Nanobody design against an HTH gntR-type domain-containing protein

Target sequence: MVPTEGNTVPPRYRYEQIADDLAERIASGEFAPGSKLPSRRELIEHYGVTEPVIDRAMQILRIKGITETLPGVGVFVAE

Starting nanobody (both chains numbered sequentially): QVQLVESGGGLVQAGGSLRLSCAASGSIDSNLTAGWYRQAPGKERELVAAITSGGRTEYADSVKGRFTISRDNAKNTVYLQMNSLKPEDTAVYYCNFGDYYGDYTYPGGADYWGKGTPVTVSS

This is the structural model for those sequences.
Amino acid sequence: MVPTEGNTVPPRYRYEQIADDLAERIASGEFAPGSKLPSRRELIEHYGVTEPVIDRAMQILRIKGITETLPGVGVFVAE
Amino acid sequence: QVQLVESGGGLVQAGGSLRLSCAASGSIDSNLTAGWYRQAPGKERELVAAITSGGRTEYADSVKGRFTISRDNAKNTVYLQMNSLKPEDTAVYYCNFGDYYGDYTYPGGADYWGKGTPVTVSS
Repeated sequence: MVPTEGNTVPPRYRYEQIADDLAERIASGEFAPGSKLPSRRELIEHYGVTEPVIDRAMQILRIKGITETLPGVGVFVAE
Repeated sequence: QVQLVESGGGLVQAGGSLRLSCAASGSIDSNLTAGWYRQAPGKERELVAAITSGGRTEYADSVKGRFTISRDNAKNTVYLQMNSLKPEDTAVYYCNFGDYYGDYTYPGGADYWGKGTPVTVSS
């Protein structure tokens, strides 16, 4: 069966692309379950985007249950 | 609209215990981080304890070993067991459910607060 890749889809915002990339990096084991994700500053530098773009991407991950946040401590990969 | 209802506060002698409860009414995102904050007269509100939906916890240094935060995700309820209470624990305690990144909630994200429950610890 041939994949449907290459079909026209609505353009994705940069923050959606980053959320997908982070989810894939987590799923591949780059960031282990229960581990702390890179800081906001590190993610901004890695993706070359502004703070609001990173914040939206991270919110998507939290809503999906992929990550969880402890105030004043950091963002963690969900177990 | 979500409402948070705290209970379990009151007057207790030093060395005593209280168990605070906070239930969210209405529909709430089960992945929100829950927490207890407190504010004594003349002081800024401070984090006492936080717990993620997955059970990861953090405590203020002043309450470690004495207080325990827990939650029941099915009931959208967060608890604070406060043991070995000291007069310095006297404050109004507020529960919170929030969509956090760092110390702050996301713009436009959930940030629900209770009205507060007073706790007085007498010497």

The structures and binding effects described here are a model's plausible estimates, and none was measured.

Candidate 1. T52H with Y101R was predicted to destabilize the complex severely. In the starting design, T52 of CDR2 hydrogen-bonded to target E68 and lay against L70, while Y101 of CDR3 rested on target R40, D55, M58 and V75. The candidate had no reliable docked structure, so neither mutation could be singled out.

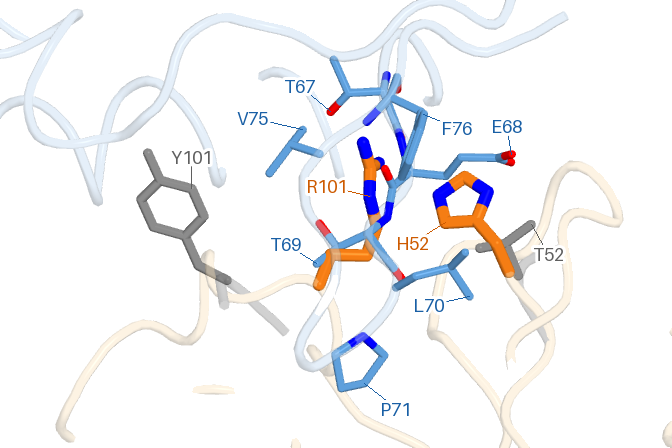
Y101R and T52H overlaid on the earlier pose near target E68, L70 and V75, with old side chains gray, new ones orange and target residues blue. These views use one predicted model apiece and draw its polar contacts as dashes; the text counts only contacts that most of the models share.

Candidate 2. Pairing I51F with Y101D also gave a large predicted destabilization. I51 of CDR2 had only grazed target L70. Aspartate at 101 removed an aromatic ring and may have put negative charge near target D55, but no dependable pose emerged to check this.

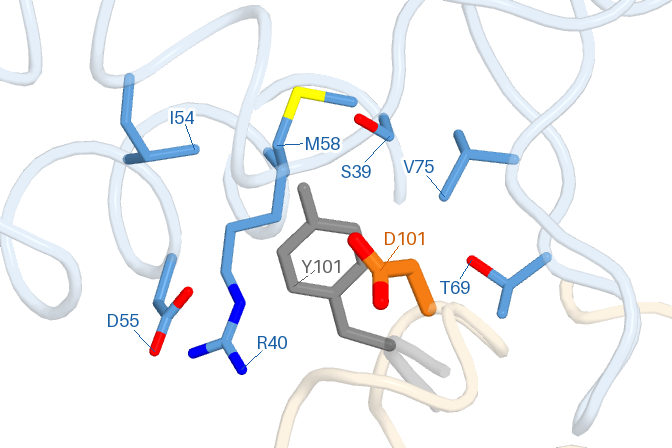
Y101D with target R40, D55, M58 and V75.

Candidate 3. T33H alone was predicted to destabilize the complex greatly. This CDR1 threonine had hydrogen-bonded to the backbone of target T69 and nestled against P71. The model could not place the mutant with confidence, which suggested that an imidazole ring fitted poorly where a small hydroxyl-bearing side chain met the target's strand.

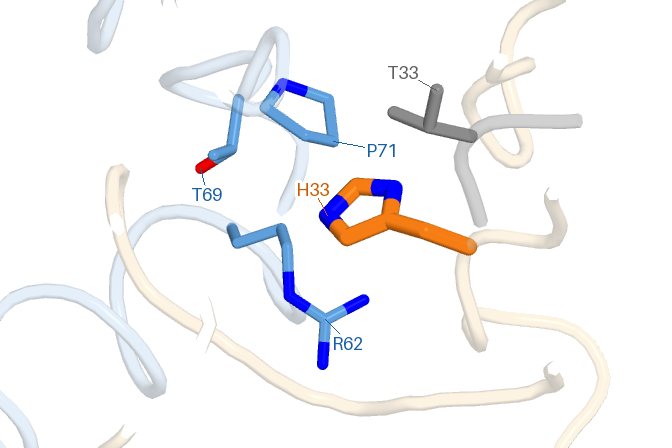
T33H beside target R62, T69 and P71.

Candidate 4. D29S and Y100E together were expected to leave the complex much less stable. D29 of CDR1 had formed a salt bridge with target R62. Y100 of CDR3 had covered target T69 and P71 and bonded to T69 through its own backbone. Docking became uncertain, perhaps from losing the charge, the ring or both.

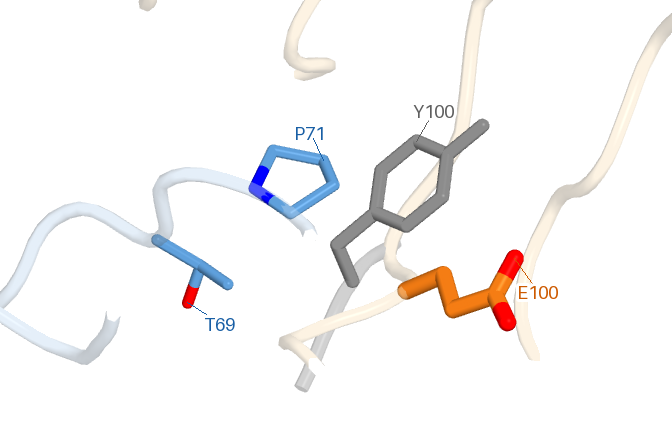
Y100E next to target T69 and P71.

Candidate 5. The combination of G54Y and Y106M was predicted to destabilize the complex. G54 of CDR2 had offered a backbone hydrogen bond to target E68. Y106 of CDR3 had lain along the target helix at D55, M58 and Q59, bonding to the Q59 backbone. Crowding at 54 and the lost tyrosine were both possible causes, with no trustworthy pose to separate them.

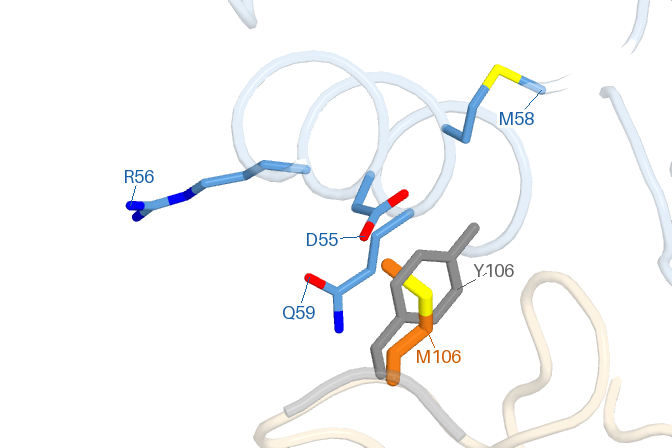
Y106M with target D55, M58 and Q59.

Candidate 6. R56I plus Y106F lowered the predicted stability of the complex. The binder's R56, in CDR2, had formed salt bridges with target E68 and E79, bonded to the G34 backbone and leaned on L70 and F76. Isoleucine could supply neither the charge nor the side-chain hydrogen bond, and phenylalanine lacked the hydroxyl of Y106. The binding mode was left unresolved.

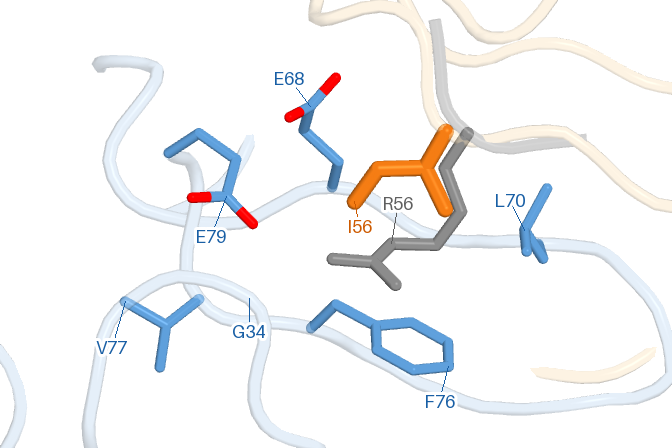
R56I among target G34, E68, L70, F76 and E79.

Candidate 7. S53T left predicted stability essentially unchanged. Serine and threonine alike only brushed target E68 from CDR2, and the binder's R56 lost its salt bridge to E68 without evident cost. The starting design remained the incumbent.

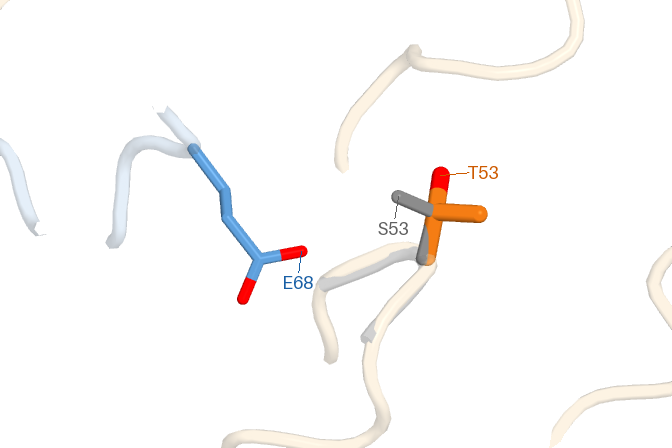
S53T beside target E68.

Candidate 8. With Y101F and G109T, the model predicted a destabilized complex. Phenylalanine kept the ring that had met target M58 and V75 but dropped its hydroxyl, and threonine added bulk to CDR3 where glycine had scarcely reached target Q59. No convincing pose was found, and the cause stayed open.

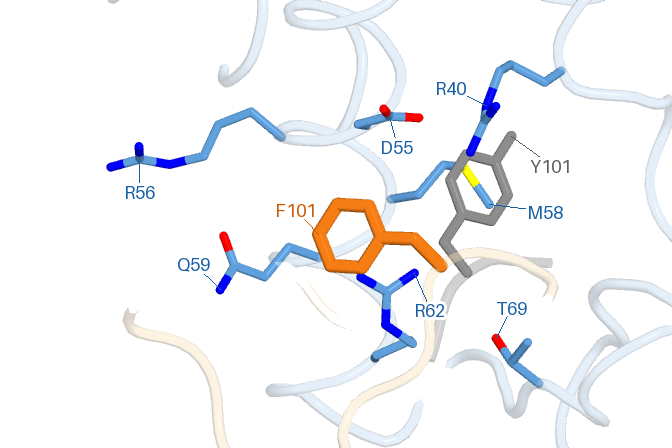
Y101F with target R40, D55 and M58.

Candidate 9. T52V with E58K was predicted to stabilize the complex, and the pair became the incumbent. V52 gave up threonine's hydrogen bond to target E68 but still fitted against E68 and L70, and neighboring S53 now bonded to E68 through both backbone and side chain. K58, also in CDR2, left target L70, stayed against V73 and gained a hydrogen bond to the P71 backbone, a natural acceptor for lysine. These gains apparently outweighed the binder's R56 losing its E68 salt bridge and its packing on G34.

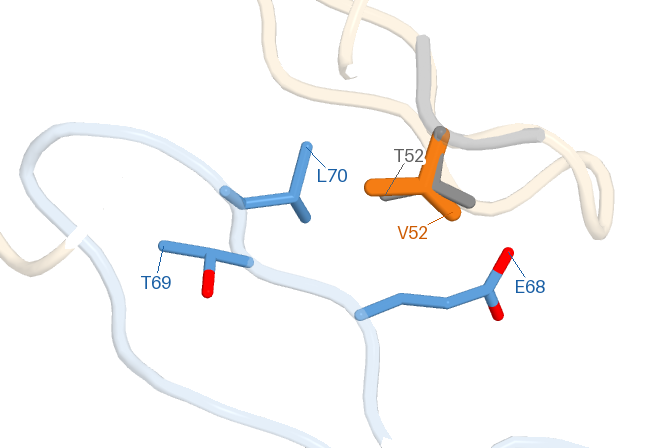
T52V against target E68, T69 and L70.

Candidate 10. K58E and D99E were predicted to destabilize the complex relative to the new incumbent. Restoring glutamate at 58 removed the bond to target P71. In CDR3, E99 retained aspartate's hydrogen bond to target Q59 and salt bridge with R62. Elsewhere in the binder, T33 lost contact with P71 as A50 gained it, and S53 lost its backbone bond to E68. The reversal at 58 was a plausible cause, though it was not tested alone.

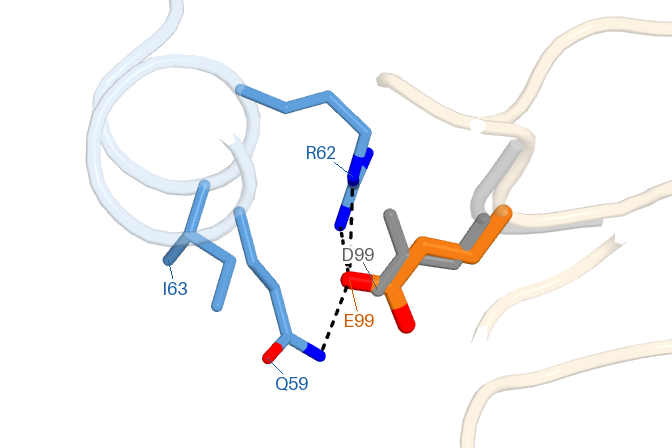
D99E near target Q59, R62 and I63.

Candidate 11. The single mutation D103E was predicted to stabilize the complex and was carried forward. D103 of CDR3 had hydrogen-bonded to the backbone of target G72, whereas glutamate only skimmed P71 and G72. The binder's G102 instead formed a backbone-to-backbone bond with G72, so the benefit may have come from how the two loops settled together.

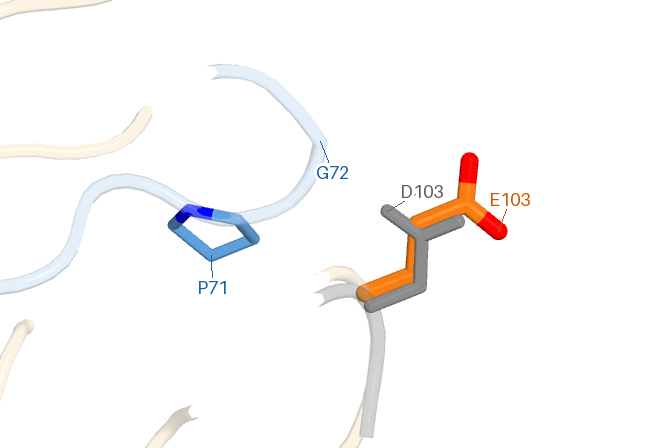
D103E beside target P71 and G72.

Candidate 12. N31G with Y101R brought a large predicted stabilization and replaced the incumbent. N31 of CDR1 had by then been only lightly touching the target, and glycine made a backbone hydrogen bond to target R62. R101 traded tyrosine's broad packing for a salt bridge with target D55, despite sitting near the positive R40. The G102 bond to target G72 and the packing of D99 on target R62 disappeared. Credit could not be divided, but the result suggested that T52H, or the earlier sequence context, had been the difficulty in candidate 1.

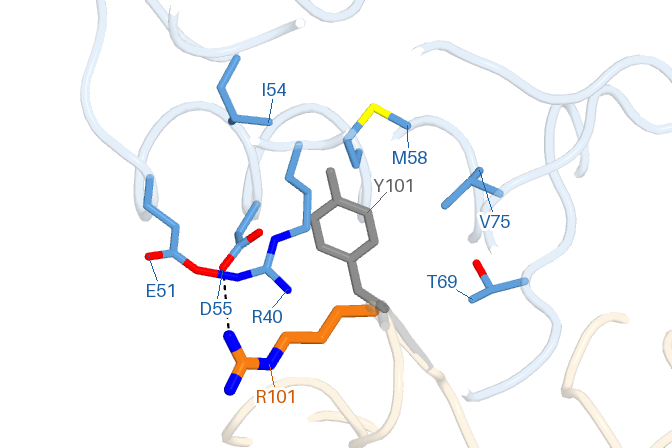
Y101R with target R40, E51, D55 and M58.

Candidate 13. T57N and Y106A were together predicted to destabilize the complex sharply. T57 of CDR2 had been marginal, just reaching target L70, while Y106 had lain against target D55 and Q59 and bonded to the Q59 backbone. Truncating the tyrosine looked the likelier cause, although the candidate could not be docked reliably.

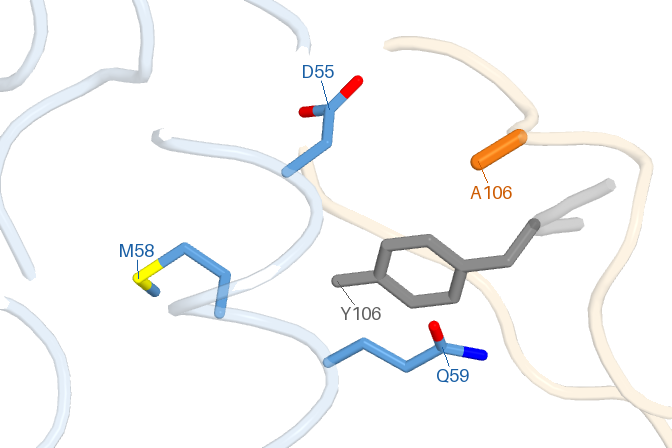
Y106A overlaid on the earlier pose, with target D55, M58 and Q59.

Candidate 14. For Y106G on its own, the predicted destabilization was large. Glycine made only glancing contact with target D55 and R56, and the nanobody shifted. Its T33 came off target P71 and S53 lost the backbone bond to E68, while new packing of Y104 on target R40 and D99 on R62 did not compensate. The tyrosine thus appeared to steady the whole pose.

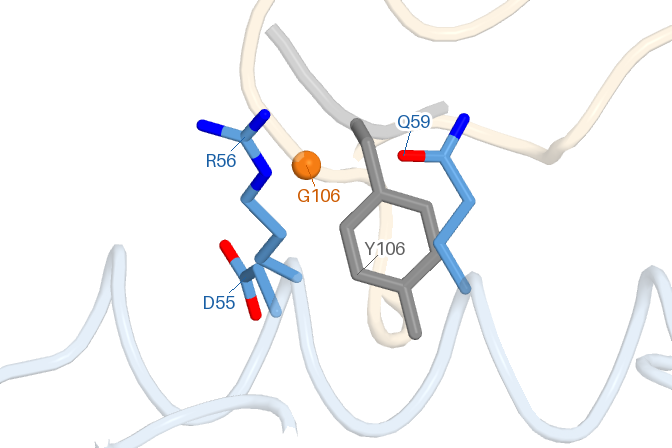
Y106G near target D55, R56 and Q59, with the old binder overlaid on the new pose.

Candidate 15. T33I combined with V52W was predicted to destabilize the complex heavily, and no credible pose remained. Isoleucine lacked the hydroxyl with which T33 could bond to the target T69 backbone. Tryptophan was far larger than the valine seated against target E68 and L70. Either could have disrupted the fit along this strand.

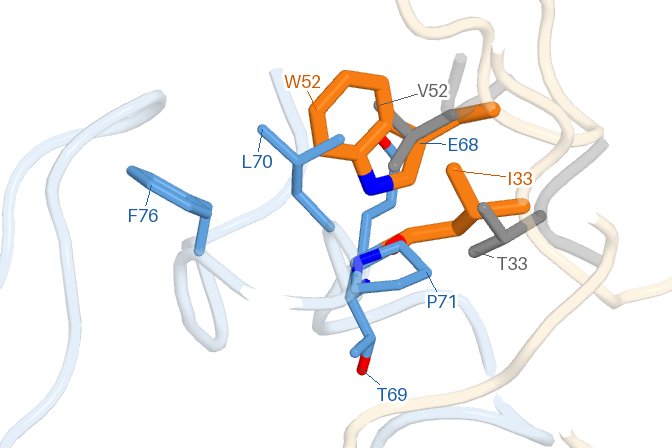
V52W and T33I along target E68, T69, L70 and P71.

Candidate 16. T33N and S53G gave a far less stable complex in the prediction, again without a reliable pose. Asparagine was polar but differed from threonine in reach and shape, so it may not have reproduced the contacts with target T69 and P71. Glycine removed the S53 hydroxyl that had bonded to target E68.

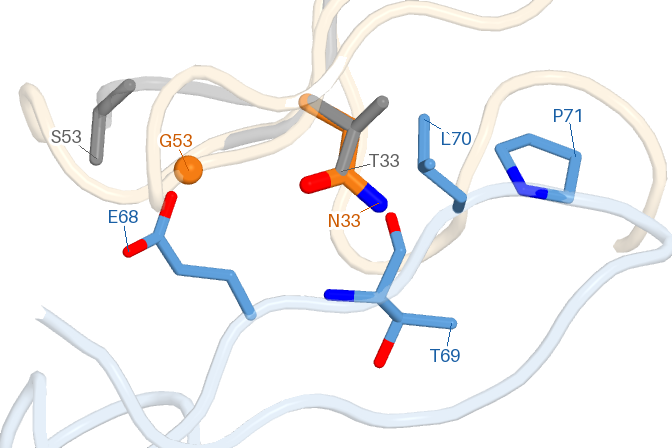
T33N and S53G overlaid on the earlier pose, with target E68, T69 and P71.

Candidate 17. V52I with G109N was predicted to destabilize the complex substantially. I52 met target E68 and L70 as valine had. N109 gained a hydrogen bond to target Q59 and D99 regained packing on R62, while Y106 lost its bond to the Q59 backbone. These modest changes did not explain so large a drop.

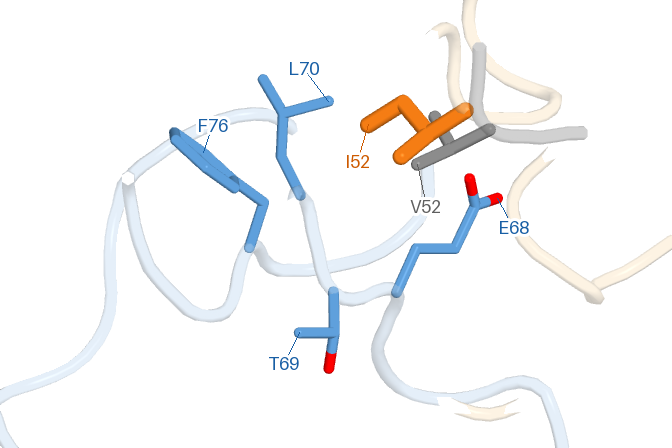
V52I with target E68, L70 and F76.

Candidate 12 was the best design overall. It carried N31G, T52V, E58K, Y101R and D103E, had a confidently modelled interface, and was predicted to form a much more stable complex than the starting nanobody.

Final sequence: QVQLVESGGGLVQAGGSLRLSCAASGSIDSGLTAGWYRQAPGKERELVAAIVSGGRTKYADSVKGRFTISRDNAKNTVYLQMNSLKPEDTAVYYCNFGDYRGEYTYPGGADYWGKGTPVTVSS

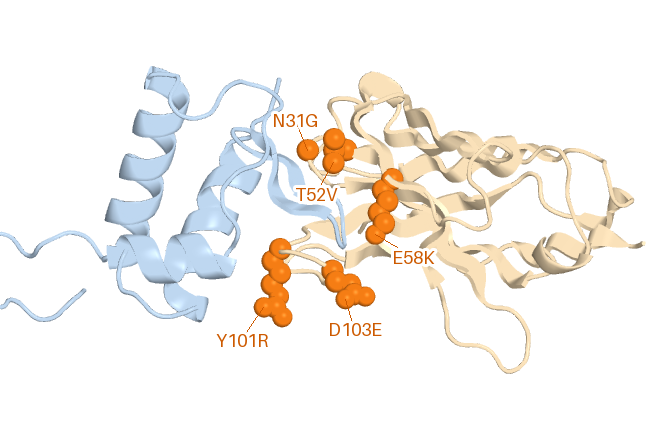
The final complex, with the target pale blue, the binder pale orange and the side chains that differ from the start as orange spheres.

The predictions favored a binder that gripped two parts of this target. Along the strand and loop from E68 to V73, they favored threonine at binder position 33 for the T69 backbone, a compact valine at 52 against L70, and S53 and G54 bonding to E68. Y100 covered T69 and P71, lysine at 58 reached the P71 backbone, and arginine at 56 spanned L70 and F76 to pair with E79. Glutamate was preferred to aspartate at 103, although it made little direct contact.

Along the helix from D55 to R62, the predictions favored tyrosine at 106 against D55 and Q59, together with complementary charges: arginine at 101 for D55, and aspartates at 29 and 99 for R62, which the backbone of glycine 31 also bonded.

The clearest things to avoid were histidine at 33 and removal of the side chain at 106, each predicted to be costly on its own. Every other replacement at those two positions also fared poorly, as did residues larger than valine at 52 and side chains added at 109, but those were only tried in pairs and are weaker warnings.